The target was an RNA-binding protein from Pseudomonadota, or possibly a single domain of it. The site comprised a helix rich in acidic residues, the loop after it and the strand that follows, and the binder was a 122-residue nanobody. All structures, and every judgment of whether a mutation helped or hurt binding, were computed rather than measured.

Target sequence: MSRLLLTNIDPGTSDEEIQAFLEKYGFPPFDNLEHEDGDGTHPAVLLTYGNLDPAVLGKLQQRIDHMYWKKRQLSASILHDRFA

Starting nanobody: QVQLQESGGGLVQPGGSLRLSCAASGYTSSNAQMNWVRQAPGEGREWVSGINVRSGNTYYADSVKGRFTIARDNVKNTLYLLMDSLKSDDTAVYYCARTEFDSRYHTAQTYWGQGTQVTVSS

Modelled complex:
């Protein structure tokens, strides 16, 4: 299980738009999407991938990290489920 | 609970055609996207194509553009993937996936079928 954190997305972006964007750049469908609390102007989106090779996810993350989307520079980070 | 059942896989020669079907039931929202995803032996999942249920907008991976067509029958609640000009590297298990969006809580959940095998071999 791998999780991807997206930040600095335009606040008017729908979750459907986020999925379409990720698929345009080669991501398989996430298993789950949820929003994390932010400052209300730059919402964070947490995506869960239950059956995706971590090396593949890393290449896809690098493809979109720092990309400009809807006039904002997207940040994409992989979170590892090792925090206890 | 959403249930998805794929069918239509099989053995086909290079250059051949195949139609996959995915019957959907138990879904709770029309705010959804449906996708085809494939996994070749020893590889990760690869997104193939998607369709937004409300808008009907379709999307394709570059590797399948011009060869594959996604379509949905709203009456039968069935998703299709028409595959033409098949190549050996299209060999994979093909999964149907439905992502349902909840705009009230800004969440989404994807449901997966069991997969159907497509083998392209001479």
């Amino acid at each position: 299980m791998s999780r991807l954190l997206l930040t600095n997305i335009d606040p008017g972006t729908s979750d459907e738009e986020i999925q379409a964007f990720l698929e345009k750049y080669g991501f398989p469908p996430f298993d789950n999407l949820e929003h994390e609390d932010g400052d209300g102007t730059h919402p964070a989106v947490l995506l869960t991938y239950g059956n995706l090779d971590p090396a593949v996810l890393g290449k896809l993350q690098q493809r979109i990290d720092h990309m400009y989307w809807k006039k904002r520079q997207l940040s994409a980070s992989i979170l590892h489920d090792r925090f206890a | 609970q959403v249930q998805l059942q794929e069918s239509g896989g099989g053995l086909v020669q290079p250059g051949g055609s195949l139609r996959l079907s995915c019957a959907a039931s138990g879904y709770t929202s029309s705010n959804a996207q449906m996708n085809w995803v494939r996994q070749a032996p020893g590889e990760g999942r690869e997104w193939v194509s998607g369709i937004n249920v409300r808008s009907g907008n379709t999307y394709y991976a570059d590797s399948v553009k011009g060869r594959f067509t996604i379509a949905r029958d709203n009456v039968k609640n069935t998703l299709y993937l028409l595959m033409d000009s098949l190549k050996s590297d299209d060999t994979a298990v093909y999964y149907c996936a439905r992502t349902e969006f909840d705009s009230r809580y800004h969440t989404a959940q994807t449901y997966w079928g069991q997969g159907t095998q497509v083998t392209v071999s001479s």

Numbering is sequential along each chain and follows no antibody scheme. At the start, the nanobody met the target helix with Asn31, Gln33, Asn35, Trp47, Tyr59, Thr99 and Phe101. Its Asn35, Val37 and Trp112 gathered around target Pro29 in the loop, while CDR3 residues 106 to 110 ran along the target strand from His35 to Asp31. Each variant was built on the best design so far and compared with it.

The first variant, Phe101 to Tyr in CDR3, was predicted to be a far worse binder. The phenyl ring had rested against target Asp15, Glu16 and Gln19, and with tyrosine there was no reliable bound arrangement. Since the only difference was a hydroxyl, the tip of the ring may have lacked room for one, or a partner to make up for its lost water.

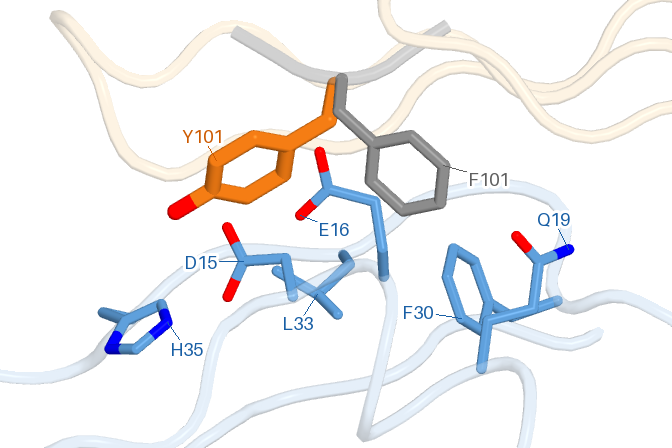
Phe101 to Tyr laid onto the earlier pose near target Asp15, Glu16 and Gln19, with the old side chain gray, the new one orange and target residues blue. Dashes in these pictures mark polar contacts in a single prediction; the text follows the consensus of the predictions, so the two can differ.

Next came Asn52 to Phe in CDR2, which sharply lowered predicted affinity relative to the best design so far. The asparagine had only grazed target Glu16, yet the variant could not be placed on the target with any certainty. A large aromatic ring was probably a poor neighbour for that carboxylate, so a light contact need not mean spare room.

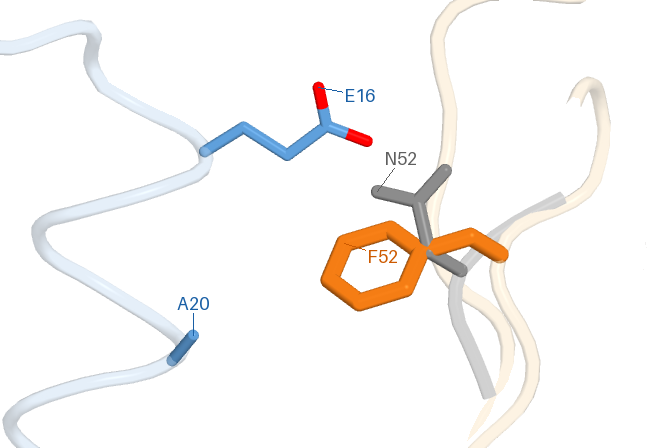
Asn52 to Phe, with target Glu16 and Ala20.

For Gln109 to Lys in CDR3, the computed verdict was stronger binding. Glutamine had hydrogen bonded to target Asn32 and the backbone of Asp31, whereas lysine only brushed those residues. Elsewhere, binder Arg45 gained packing against target Pro28, and binder Ala108 lost a backbone hydrogen bond to target Asn32. These contacts did not readily explain the gain, though a positive charge may have suited the acidic surface. Lys109 was carried forward.

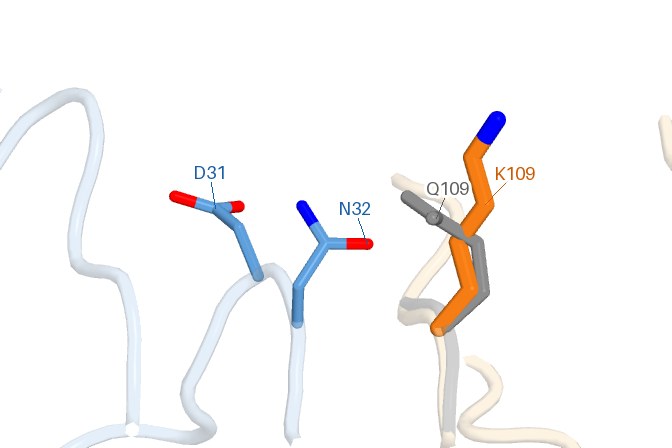
Gln109 to Lys, with target Asp31 and Asn32.

With Thr110 to Ile in CDR3, modelled affinity was badly compromised. Threonine had hydrogen bonded to the backbone of target Phe30, while also packing on target Asp31 and pairing with it backbone to backbone. The variant gave no convincing complex. Isoleucine keeps threonine's branched shape but is larger and has no hydroxyl, which suggested that the hydrogen bond, the small size or both mattered.

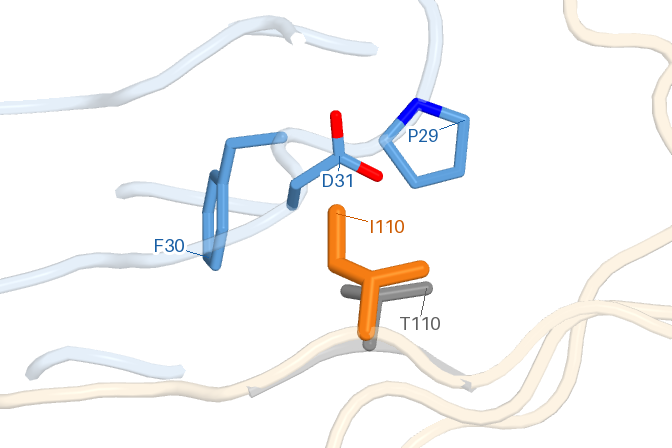
Thr110 to Ile laid onto the earlier pose, with target Pro29, Phe30 and Asp31.

Ala108 to Asn together with Thr110 to His was expected to lower affinity greatly. In CDR3, Ala108 had tucked against target Phe30 and shared a main-chain hydrogen bond with target Leu33, while Thr110 held the same strand at Asp31. No dependable pose remained. Both mutations added bulk where the backbones ran close together, but their effects could not be separated.

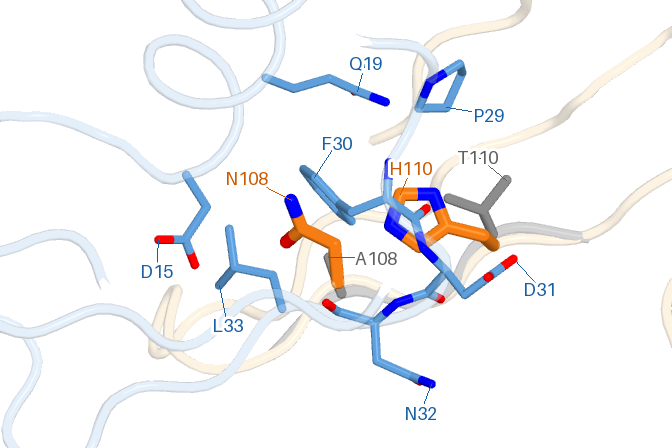
Ala108 to Asn and Thr110 to His laid onto the earlier pose, with target Phe30, Asp31 and Leu33.

Judged against the best design so far, Ala108 to Tyr gave much weaker predicted binding. The nanobody adopted a different pose, in which the tyrosine lay against target Leu5 and Phe83 instead of Phe30 and Leu33. The ring probably could not fit where the alanine methyl had been, and its new packing belonged to a less favorable arrangement.

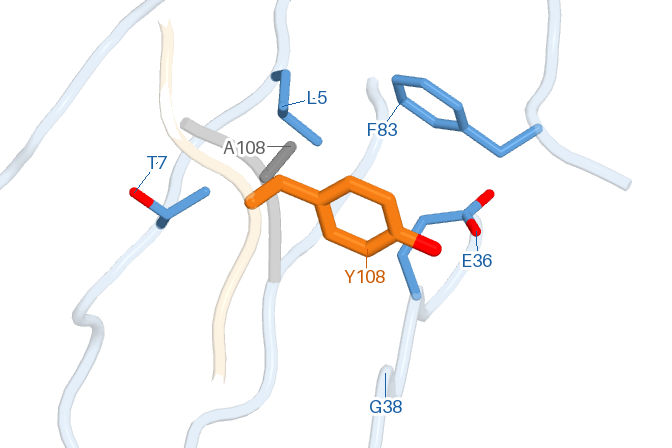
Ala108 to Tyr, with the old binder laid onto the new pose near target Leu5 and Phe83.

Asn31 to Lys in CDR1, paired with Thr107 to Val in CDR3, was predicted to be roughly neutral. Binder position 31 exchanged a hydrogen bond to target Glu16 for packing on the same residue, and valine leaned on target Glu34 as threonine had. Both positions seemed tolerant of these substitutions, although opposing effects could have cancelled. Neither mutation was kept.

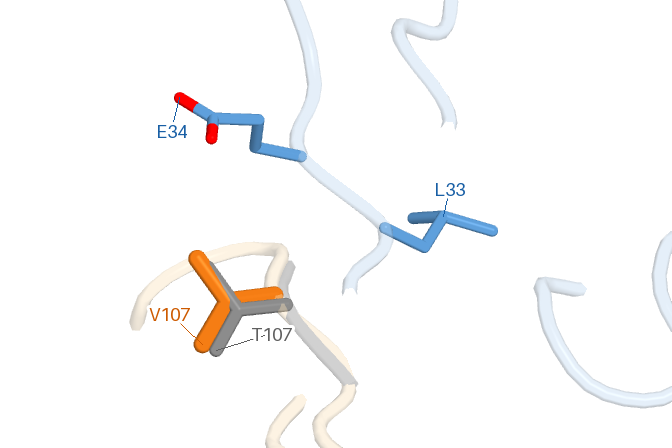
Thr107 to Val, with target Leu33 and Glu34.

Then came Thr99 to Gln in CDR3, and computed affinity fell a long way. Threonine had hydrogen bonded to target Gln19 and packed against both Gln19 and Phe30, bridging helix and loop. With glutamine, no well-defined complex emerged. Glutamine can also form hydrogen bonds, so the likely problem was its longer reach in a confined spot.

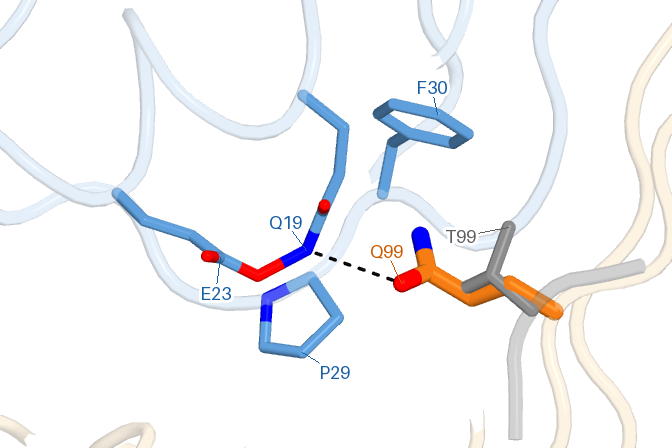
Thr99 to Gln, with target Gln19, Glu23, Pro29 and Phe30.

The combination of Asn31 to Tyr and Thr110 to Leu was modelled as strongly destabilizing for binding. The original side chains had hydrogen bonded to target Glu16 and the Phe30 backbone, respectively, and the variant had no trustworthy pose. The earlier isoleucine result made leucine a reasonable suspect, but the tyrosine could have contributed too.

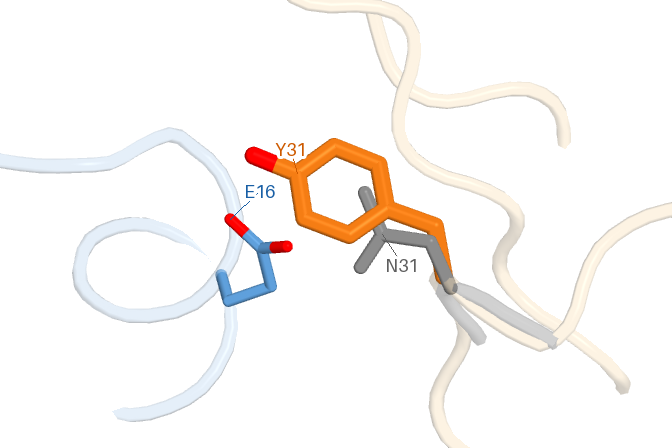
Asn31 to Tyr laid onto the earlier pose, with target Glu16.

Thr110 to Arg was expected to cost a great deal of affinity. Where threonine had fitted against target Phe30 and Asp31, arginine left the nanobody without a settled position. A positive charge near an aspartate can look attractive, but it apparently could not replace a short side chain bonded to the target backbone.

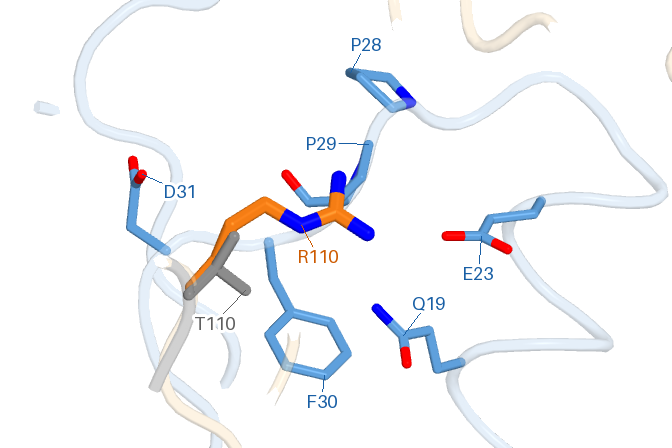
Thr110 to Arg laid onto the earlier pose, with target Glu23, Pro29, Phe30 and Asp31.

Against the best design so far, Gln33 to Ser in CDR1 plus Lys109 to His in CDR3 conferred better predicted binding. Gln33 had packed on target Gln19 and hydrogen bonded to Glu23, whereas the shorter serine hydrogen bonded to Gln19. Histidine recovered the hydrogen bonds to target Asn32 and the Asp31 backbone that lysine had lacked. Either change might have accounted for the gain, and both were carried forward.

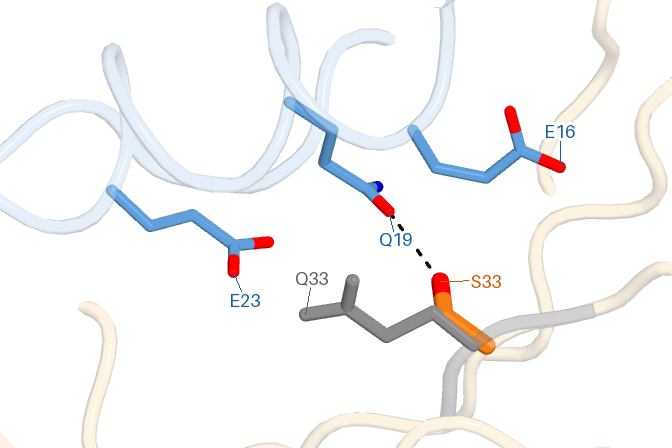
Gln33 to Ser, with target Glu16, Gln19 and Glu23.

Ala108 to Arg made a far worse binder in the prediction. Alanine's close fit against target Phe30 and Leu33 gave way to an uncertain placement of the whole nanobody. As with tyrosine, size was the likely obstacle, and the nearby acidic residues did not appear to compensate.

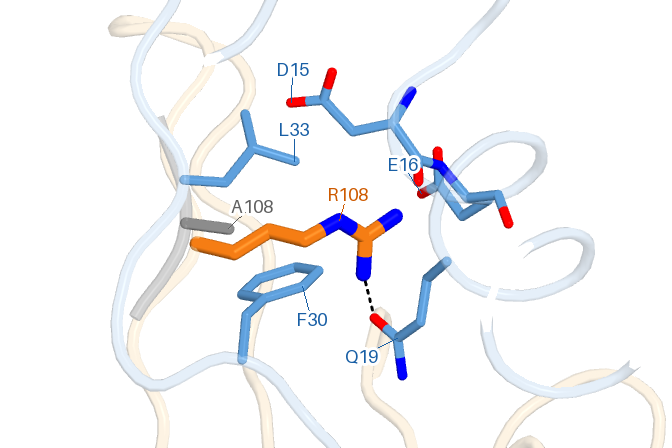
Ala108 to Arg, with target Asp15, Glu16, Phe30 and Leu33.

In the case of Asn52 to Asp, predicted affinity dropped steeply. Asparagine had made glancing contact with target Glu16, and aspartate kept no consistent contact with the target. Because the two are almost the same size, repulsion between the new carboxylate and Glu16 was the simplest explanation.

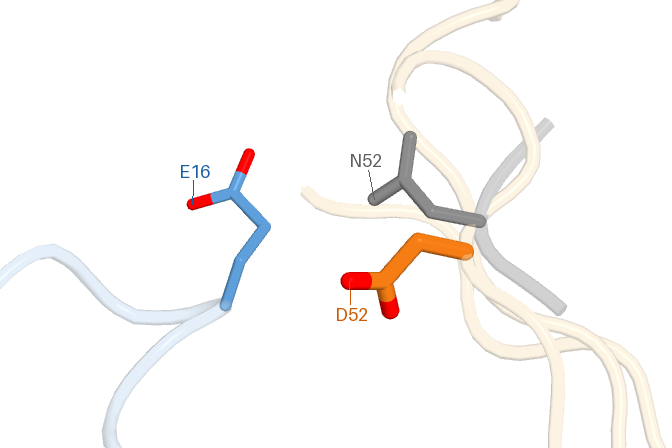
Asn52 to Asp, with target Glu16.

Thr99 to Gln was tried again, now alongside Ser33 and His109, and the computed verdict was a large loss of binding. Threonine's contacts with target Gln19 and Phe30 were once more replaced by an ill-defined complex. The changes elsewhere had evidently not made the longer side chain acceptable.

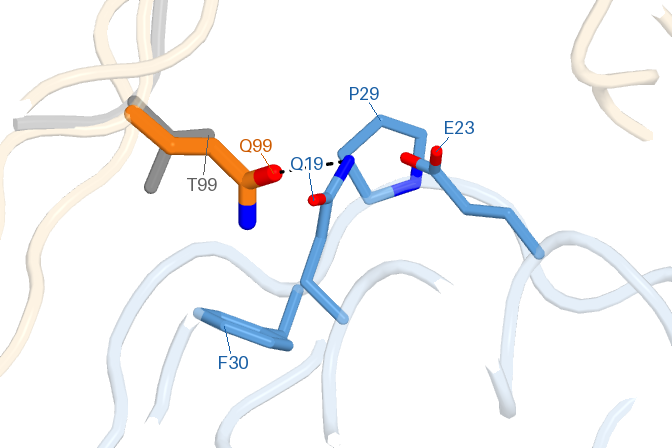
Thr99 to Gln, shown with target Gln19, Glu23 and Phe30.

Ala108 to Tyr was also repeated on this background, and modelled affinity was severely compromised. Alanine had still been sitting against target Phe30 and bonding to the Leu33 backbone, and this time tyrosine yielded no credible pose at all. That supported the idea of a tight space at position 108.

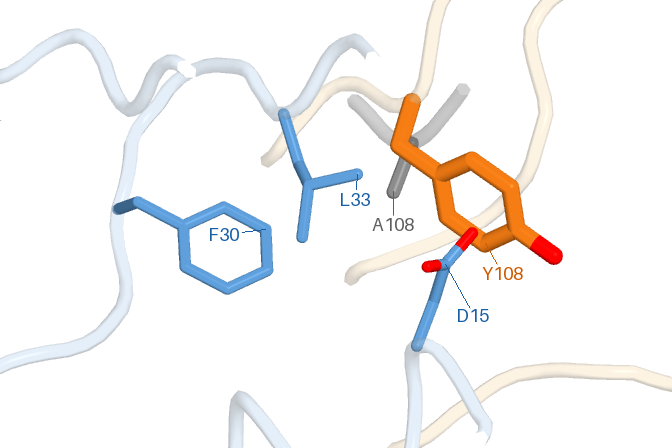
Ala108 to Tyr laid onto the earlier pose, with target Asp15, Phe30 and Leu33.

Asn52 to Ser was expected to raise affinity. Serine formed a hydrogen bond with target Glu16, which asparagine had hardly touched. A small, uncharged donor seemed to suit the carboxylate, a reading that also fitted the losses with bulky phenylalanine and negative aspartate. Ser52 was carried forward.

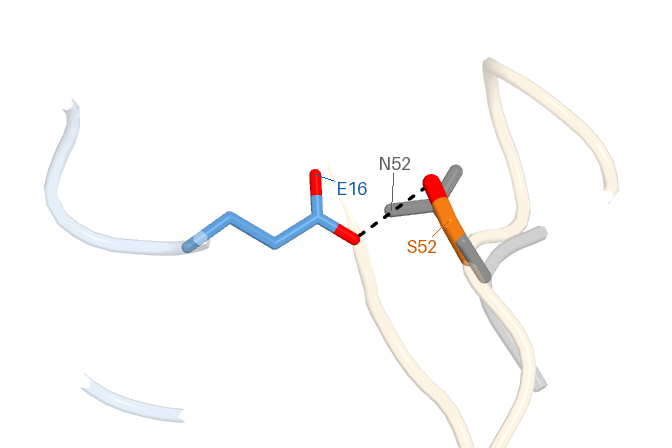
Asn52 to Ser, with target Glu16.

Compared with the best design so far, His106 to Leu in CDR3 greatly diminished predicted binding. Histidine had packed against target His35 on the strand. With leucine the pose shifted, and the new side chain only skimmed target Leu5 and Leu79. The flat, polar ring may have helped position CDR3 in a way that a branched aliphatic group could not.

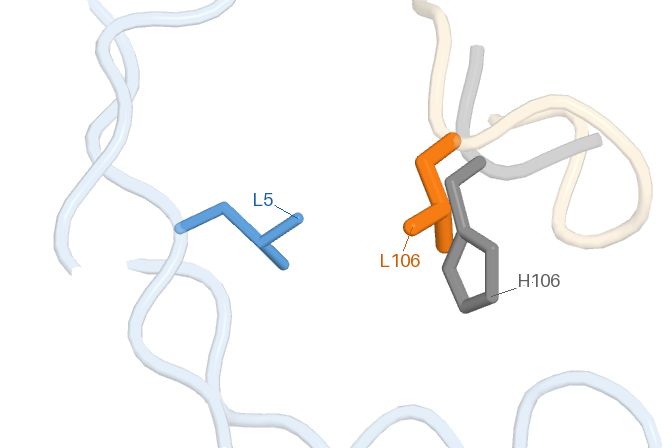
His106 to Leu, with the old binder laid onto the new pose near target Leu5.

The best design overall was the variant that introduced Ser52. It differed from the start by Gln33 to Ser, Asn52 to Ser and Gln109 to His, had a confidently modelled interface, and was predicted to bind far better than the starting nanobody.

Final sequence: QVQLQESGGGLVQPGGSLRLSCAASGYTSSNASMNWVRQAPGEGREWVSGISVRSGNTYYADSVKGRFTIARDNVKNTLYLLMDSLKSDDTAVYYCARTEFDSRYHTAHTYWGQGTQVTVSS

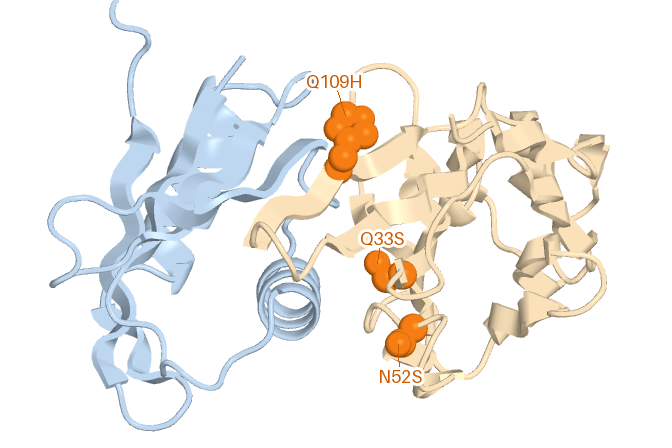
The whole final complex, with the target pale blue, the binder pale orange and the side chains that differ from the start as orange spheres.

For this target, the predictions favored a CDR3 lying close along the strand, with binder Ala108 and Thr110 pairing backbone to backbone with target Leu33 and Asp31. Position 108 appeared to need a very small side chain, and positions 99 and 110 a short one bearing a hydroxyl. Phe101 against the helix and His106 against target His35 were each preferred to the one replacement tried. Binder Asn35, Val37, Arg45, Trp47 and Trp112 also contributed to the interface, but were never varied.

The predicted gains came from polar positions around that core. The favored binder had serine at 52 to bond with target Glu16, along with serine at 33 and histidine at 109, tested only as a pair, to bond with target Gln19 and Asn32. The predictions argued against extra bulk at 52, 99, 108 or 110, a hydroxyl on the ring at 101, leucine at 106 and a negative charge facing target Glu16. Despite the acidic surface, lysine or arginine was no general remedy: lysine helped at 109, but arginine was strongly disfavored at 108 and 110, where fit seemed to matter more than charge.